# Shaping a minibinder for a Nocardiaceae alpha/beta fold hydrolase

The starting design is a 71-residue minibinder that rests a strand and a helix against an alpha/beta fold hydrolase from Nocardiaceae, possibly one domain of the full protein.

Target: MSRFSDSPVVEGFFSAYDRVLAKWPLPIDTIDVESDYGTTRVNASGPLDGPPVVLLPGGGATSTVWFANVAALARRNRVFAIDPMGEPGRSVVGGKPIRTVDELMSWLDQVLETLEVVRTSAVGHGYGAMVALEYALHRPERVDTLVLLDPP

Starting design: MLFKMPAEEVVRFKLSVEELRELLEAFRSGDPREVAEALERLAASDGDARVERRRSVDGSSYAIVVDLPRR

The binder's third strand and the following loop extend a target sheet: Y62, I64, V66 and L68 form backbone hydrogen bonds with target D150, L148, L146 and D144, respectively. On the binder's first helix, L20, L24 and F27 cover a hydrophobic patch around target M130, L133 and L137, while R28 forms a salt bridge with target E134. The binder's N-terminal loop adds further packing.

All structures and outcomes here are computed, not measured, and may be mistaken. Each round modifies the best design so far, and substitutions carry forward only if it then ranks higher. Substituted residues belong to the binder, their contact partners to the target.

## Round 1

Problem: Strand residue V66 pairs with the backbone of target L146. What does V66A do?

Solution: The design ranks far lower, with no reliable placement on the target. Alanine can make the same backbone bonds, so valine's bulk and preference for strands probably matter.

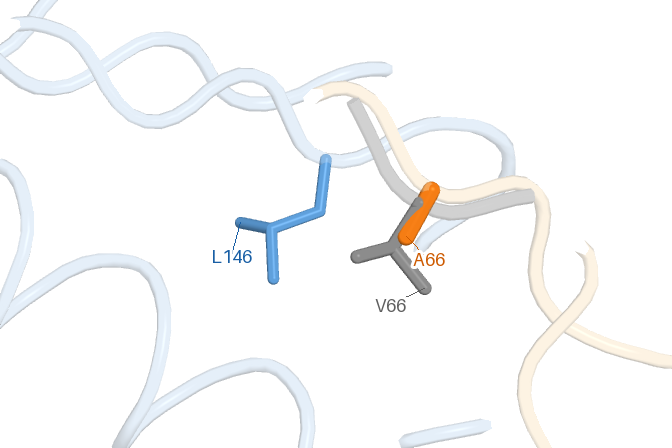
V66A beside L146, with the old side chain gray, the new one orange and the target blue. Here and below, any dashes link polar atoms that lie close in one sampled model; the text counts only contacts that most of the models share.

## Round 2

Problem: Loop residue F3 contacts H125, and K4 grazes A68 and N69. Helix residue L20 covers L133, A136 and L137, while strand residue A63 brushes L148 and L149. How do F3V, K4N, L20Y and A63V fare?

Solution: They rank far lower and leave the complex uncertain. Tyrosine may crowd the helix interface, though no substitution is isolated.

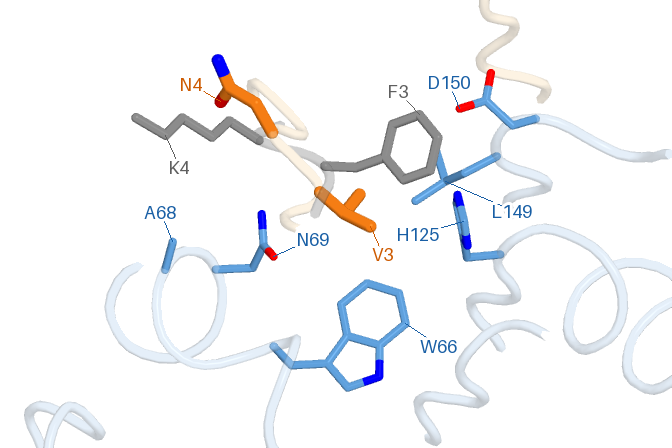
F3V and K4N near target A68, N69 and H125.

## Round 3

Problem: Strand residue Y62 lies against D150 and P151, hydrogen bonding to both backbones. What follows from Y62L?

Solution: The rank is about unchanged. Leucine loses the packing and the P151 bond but still pairs with D150, suggesting that the backbone matters more here than the ring.

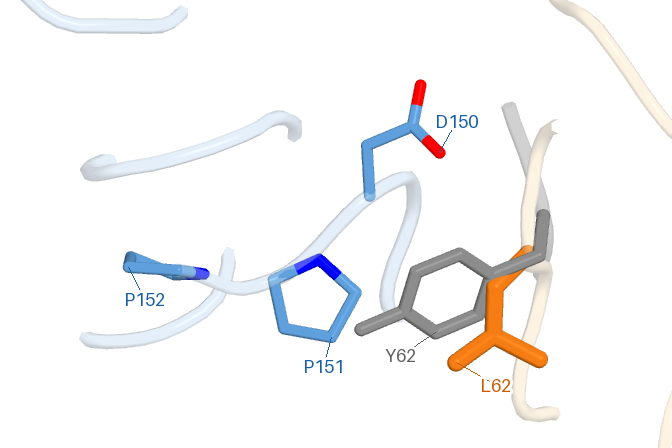
Y62L beside target D150 and P151.

## Round 4

Problem: K4 skims A68 and N69, and strand residue D67 hydrogen bonds to T145. What happens with K4M and D67N?

Solution: The pair ranks much lower, without a convincing docked arrangement. Both remove a charge, and either could be responsible.

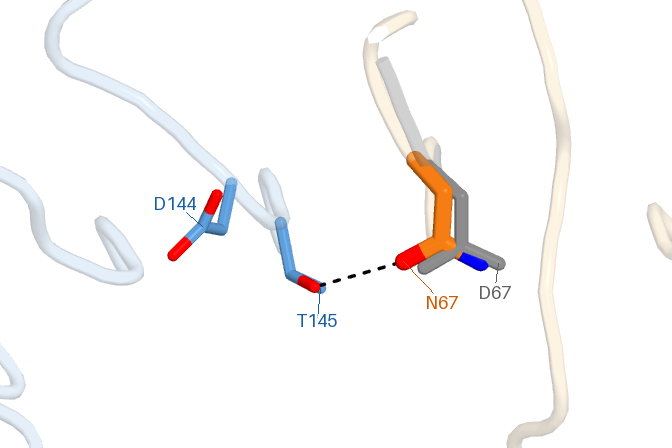
D67N near target D144 and T145.

## Round 5

Problem: R28 makes its salt bridge with E134, and strand residue V65 rests on V147. Where do R28Q and V65W rank?

Solution: Far lower. Glutamine hydrogen bonds to E134, tryptophan covers T145 and V147, and binder F3 reaches target W66. The lost charge pair or the bulky ring may outweigh the added packing.

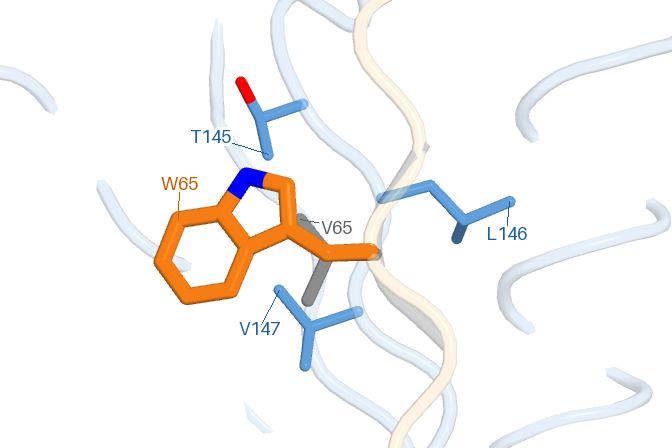
V65W beside target T145 and V147.

## Round 6

Problem: V66 pairs with L146, while loop residue R70 forms a salt bridge with D144 near the like-charged R119. What do V66S and R70H bring?

Solution: The rank falls steeply, and no dependable pose emerges. As in round 1, a small residue at 66 may undermine the strand, although R70H could contribute.

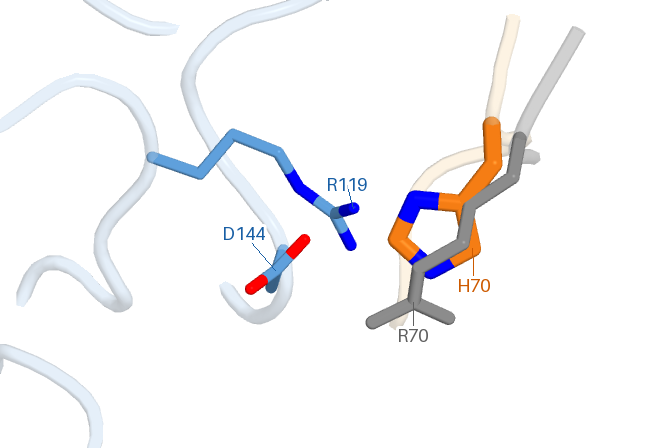
R70H near target R119 and D144.

## Round 7

Problem: On the helix, L24 touches L133, E134 and L137, and F27 touches M130 and P151. How do L24P and F27L perform?

Solution: This variant ranks far lower, its position unresolved. Proline probably disrupts the helix, and leucine may underfill the ring's space.

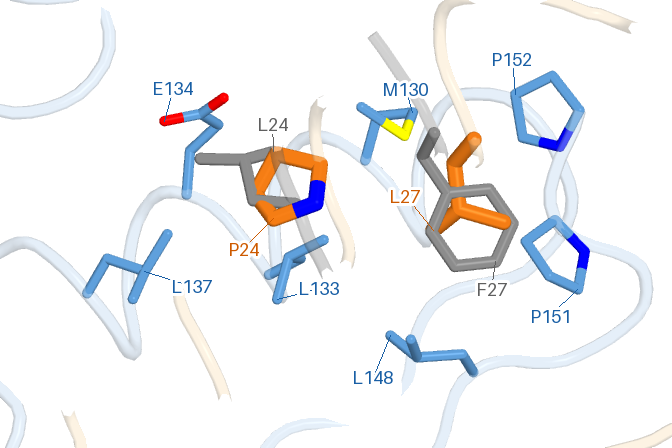
L24P and F27L facing target M130, L133, L137 and P151.

## Round 8

Problem: K4 grazes A68 and N69, L20 and R21 share L137, and L68 rests on V143 while pairing with D144. What about K4E, L20A, R21Q and L68E?

Solution: Together they rank much lower, with no trustworthy interface. Shrinking one leucine and charging another plausibly strips away hydrophobic packing.

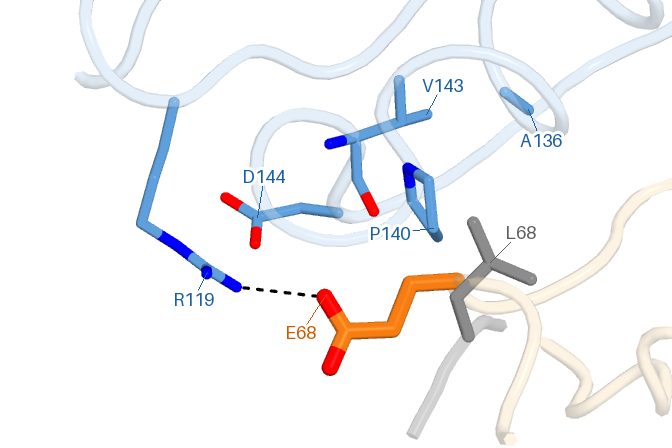
L68E beside target V143 and D144.

## Round 9

Problem: F3 meets H125, Y62 meets D150 and P151, L68 meets V143, and R70 meets D144. What comes of F3M, Y62I, L68R and R70H?

Solution: The result ranks far lower and cannot be placed reliably. Arginine may suit the nonpolar V143 poorly, but its effect is not separated.

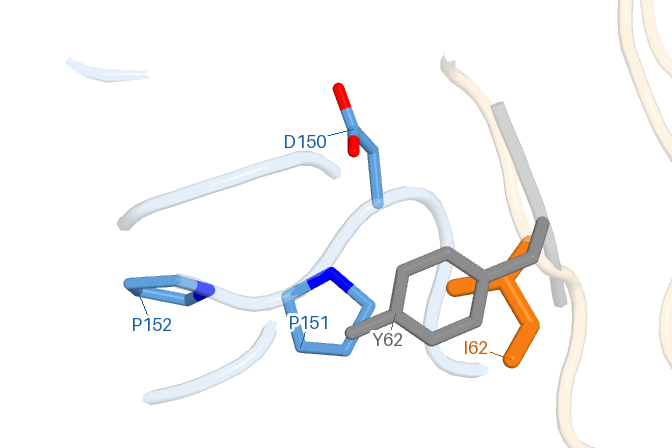
Y62I near target D150 and P151.

## Round 10

Problem: F3 touches H125, while strand residues Y62, I64 and D67 engage D150, L148 and T145. How do F3V, Y62N, I64F and D67E compare?

Solution: They rank far lower, and the docking is uncertain. Several changes along one strand may disturb its pairing.

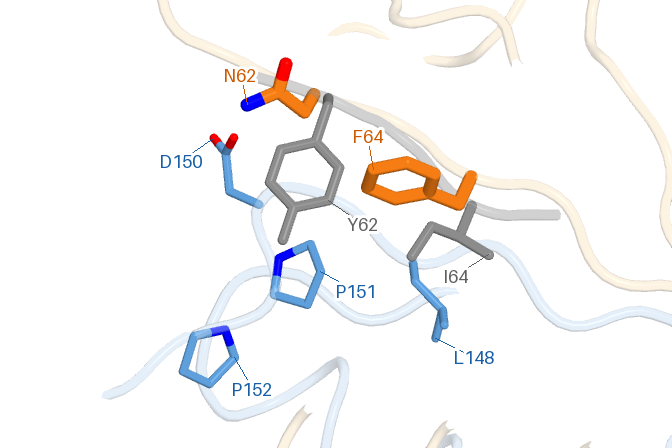
Y62N and I64F along target L148, D150 and P151.

## Round 11

Problem: Loop residue M5 has no consistent target contact. Does M5V matter?

Solution: It ranks higher and becomes the best design so far. Valine brushes V147 and L149, and binder P6 now packs against L149. The shorter, branched side chain may help the loop settle on this hydrophobic strand.

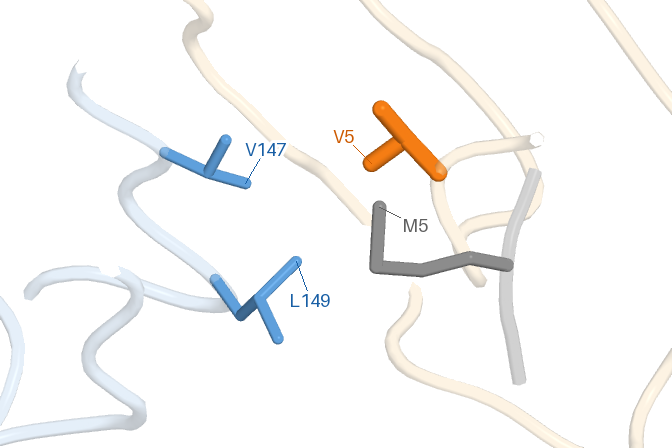
M5V near target V147 and L149.

## Round 12

Problem: F3 now rests on L73, and L68 still engages V143 and D144. What is the effect of F3H and L68I?

Solution: The design ranks lower. Isoleucine retains those contacts, whereas the more polar histidine finds no lasting partner, making position 3 the likelier cause.

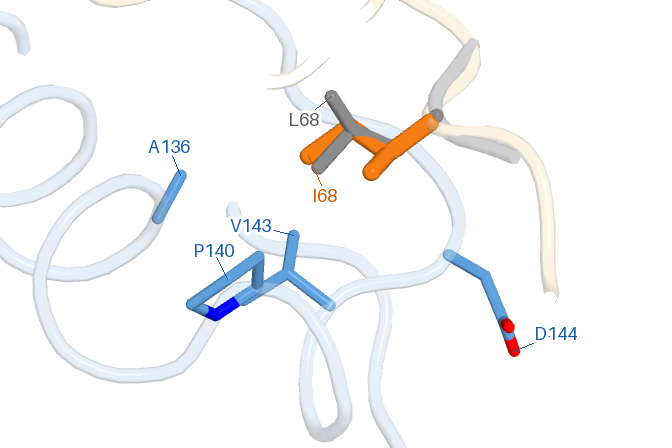
L68I beside target V143 and D144.

## Round 13

Problem: L20 and F27 flank L133, Y62 pairs with D150, and D67 bonds to T145. Where do L20F, F27M, Y62K and D67M lead?

Solution: To a far lower rank and no credible pose. Methionine cannot replace aspartate's hydrogen bond, and the reshaped helix face may fit poorly.

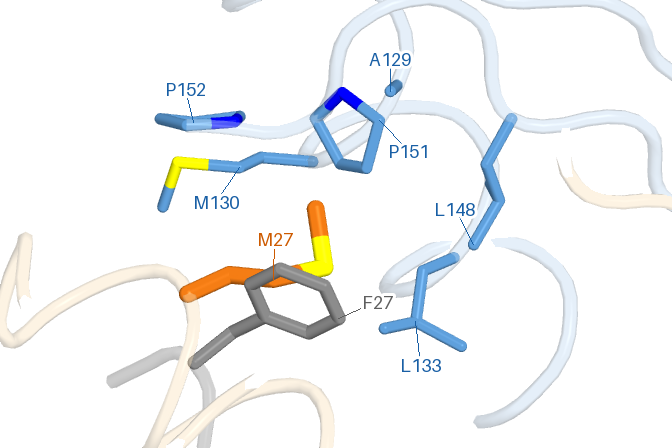
F27M among target M130, L133 and P151.

## Round 14

Problem: Terminal M1 contacts V53 and S121, while loop residue G47 has no regular partner. How do M1L and G47P fare?

Solution: They rank higher, and both carry forward. L1 moves to T145, binder L2 makes a backbone hydrogen bond to N77, and binder V5 packs against V147, although binder R70 loses its D144 salt bridge. The terminal loop may sit better, or proline may stiffen the binder.

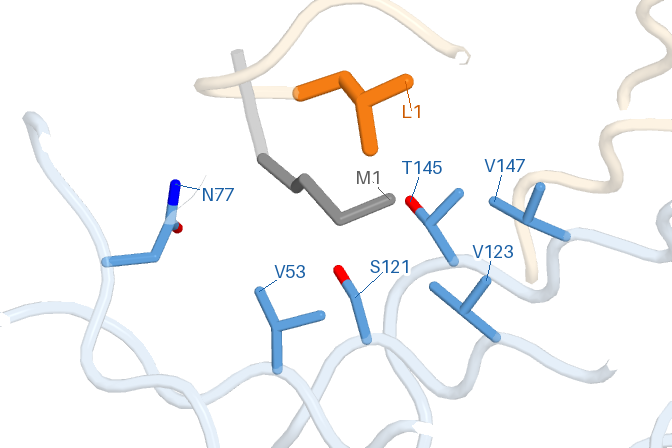
M1L near target V53, S121 and T145.

## Round 15

Problem: V5 rests on V147, L20 and F27 cover the patch around L133, and Y62 pairs with D150. What do V5Y, L20F, F27Y and Y62P do?

Solution: The combination ranks far lower, lacking a clear binding mode. Proline has no amide hydrogen for strand pairing, and the larger side chains may crowd the interface.

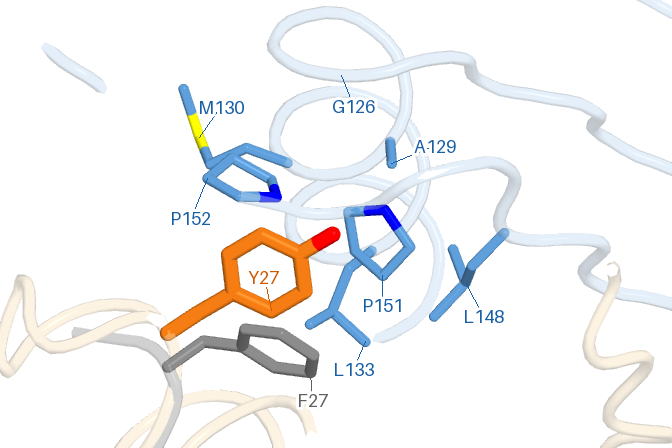
F27Y among target M130, L133 and P151.

## Round 16

Problem: L2 contacts P51, R76 and N77, and L24 contacts L133, E134 and L137. Y62 and I64 pair with D150 and L148. What follows from L2E, L24R, Y62L and I64V?

Solution: This set ranks higher and is kept. R24 still packs against L133 and L137 and adds a salt bridge with E134. The strand pairing persists, while E2 disengages and binder F3, P6 and R21 lose packing on V53, L149 and L137, respectively. Arginine's nonpolar stem and charged tip plausibly suit this mixed surface, though its contribution is not isolated.

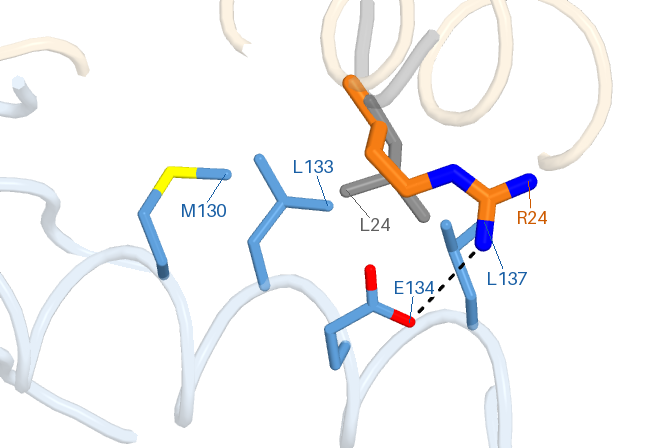
L24R facing target L133, E134 and L137.

## Round 17

Problem: P6 grazes N69, F27 covers M130, L133 and P151, L62 pairs with D150, and L68 rests on V143. How do P6K, F27E, L62V and L68V rank?

Solution: Much lower, with the interface left in doubt. Burying glutamate among nonpolar residues is one likely cost.

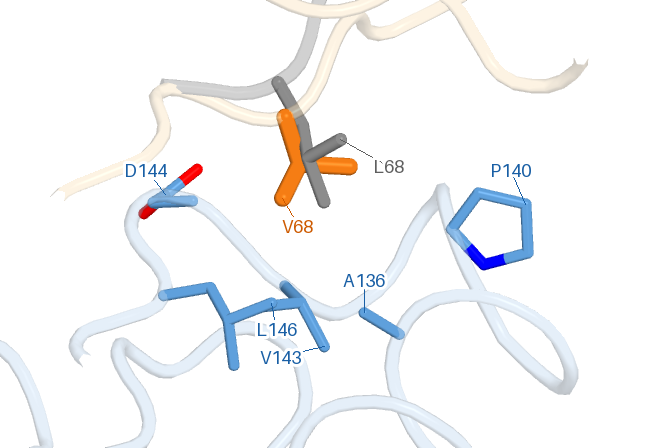
L68V near target V143 and D144.

## Round 18

Problem: F13, in the first strand, makes no persistent target contact, and L68 engages V143 and D144. What happens with F13V and L68I?

Solution: The rank stays about level, so neither is kept. V13 remains off the interface and I68 preserves the contacts, suggesting that isoleucine is tolerated here.

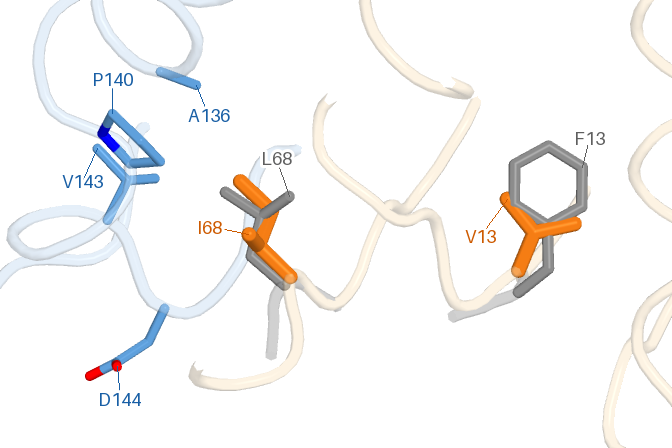
L68I and F13V, with target P140, V143 and D144.

## The final design

The best design overall comes from round 16 and ranks far higher than the start, with a confidently predicted interface. It carries M1L, L2E, M5V, L24R, G47P, Y62L and I64V.

Final design: LEFKVPAEEVVRFKLSVEELRELREAFRSGDPREVAEALERLAASDPDARVERRRSVDGSSLAVVVDLPRR

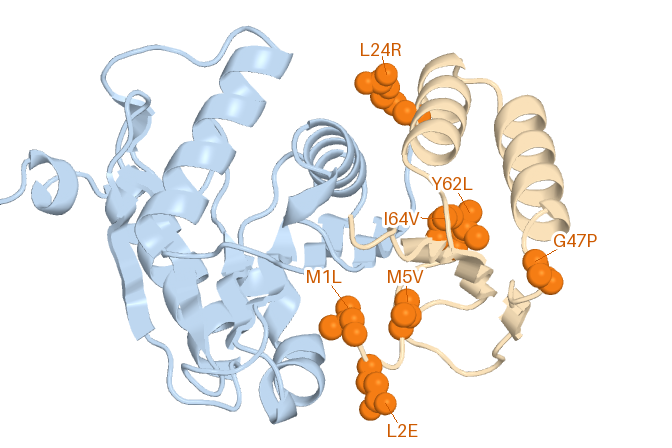
The final complex, with the target pale blue, the binder pale orange and substituted side chains as orange spheres.

## What this target wants

The predictions favor a binder strand paired along target D144 to D150. That means valine at 66, moderate aliphatic side chains at 64 and 65, aspartate at 67 for target T145, and leucine or isoleucine at 68. Position 62 accepts tyrosine or leucine.

On the binder helix, they favor leucine at 20 and phenylalanine at 27 over the hydrophobic patch, with arginines at 24 and 28 facing target E134. The terminal loop does best with nonpolar residues at 1, 3 and 5, where valine at 5 helps on its own.

Alanine at 66 is the clearest thing to avoid. Combined substitutions also argue, less directly, against proline in the contacting helix or strand, aromatic residues at 20, and charges at 27 or 68.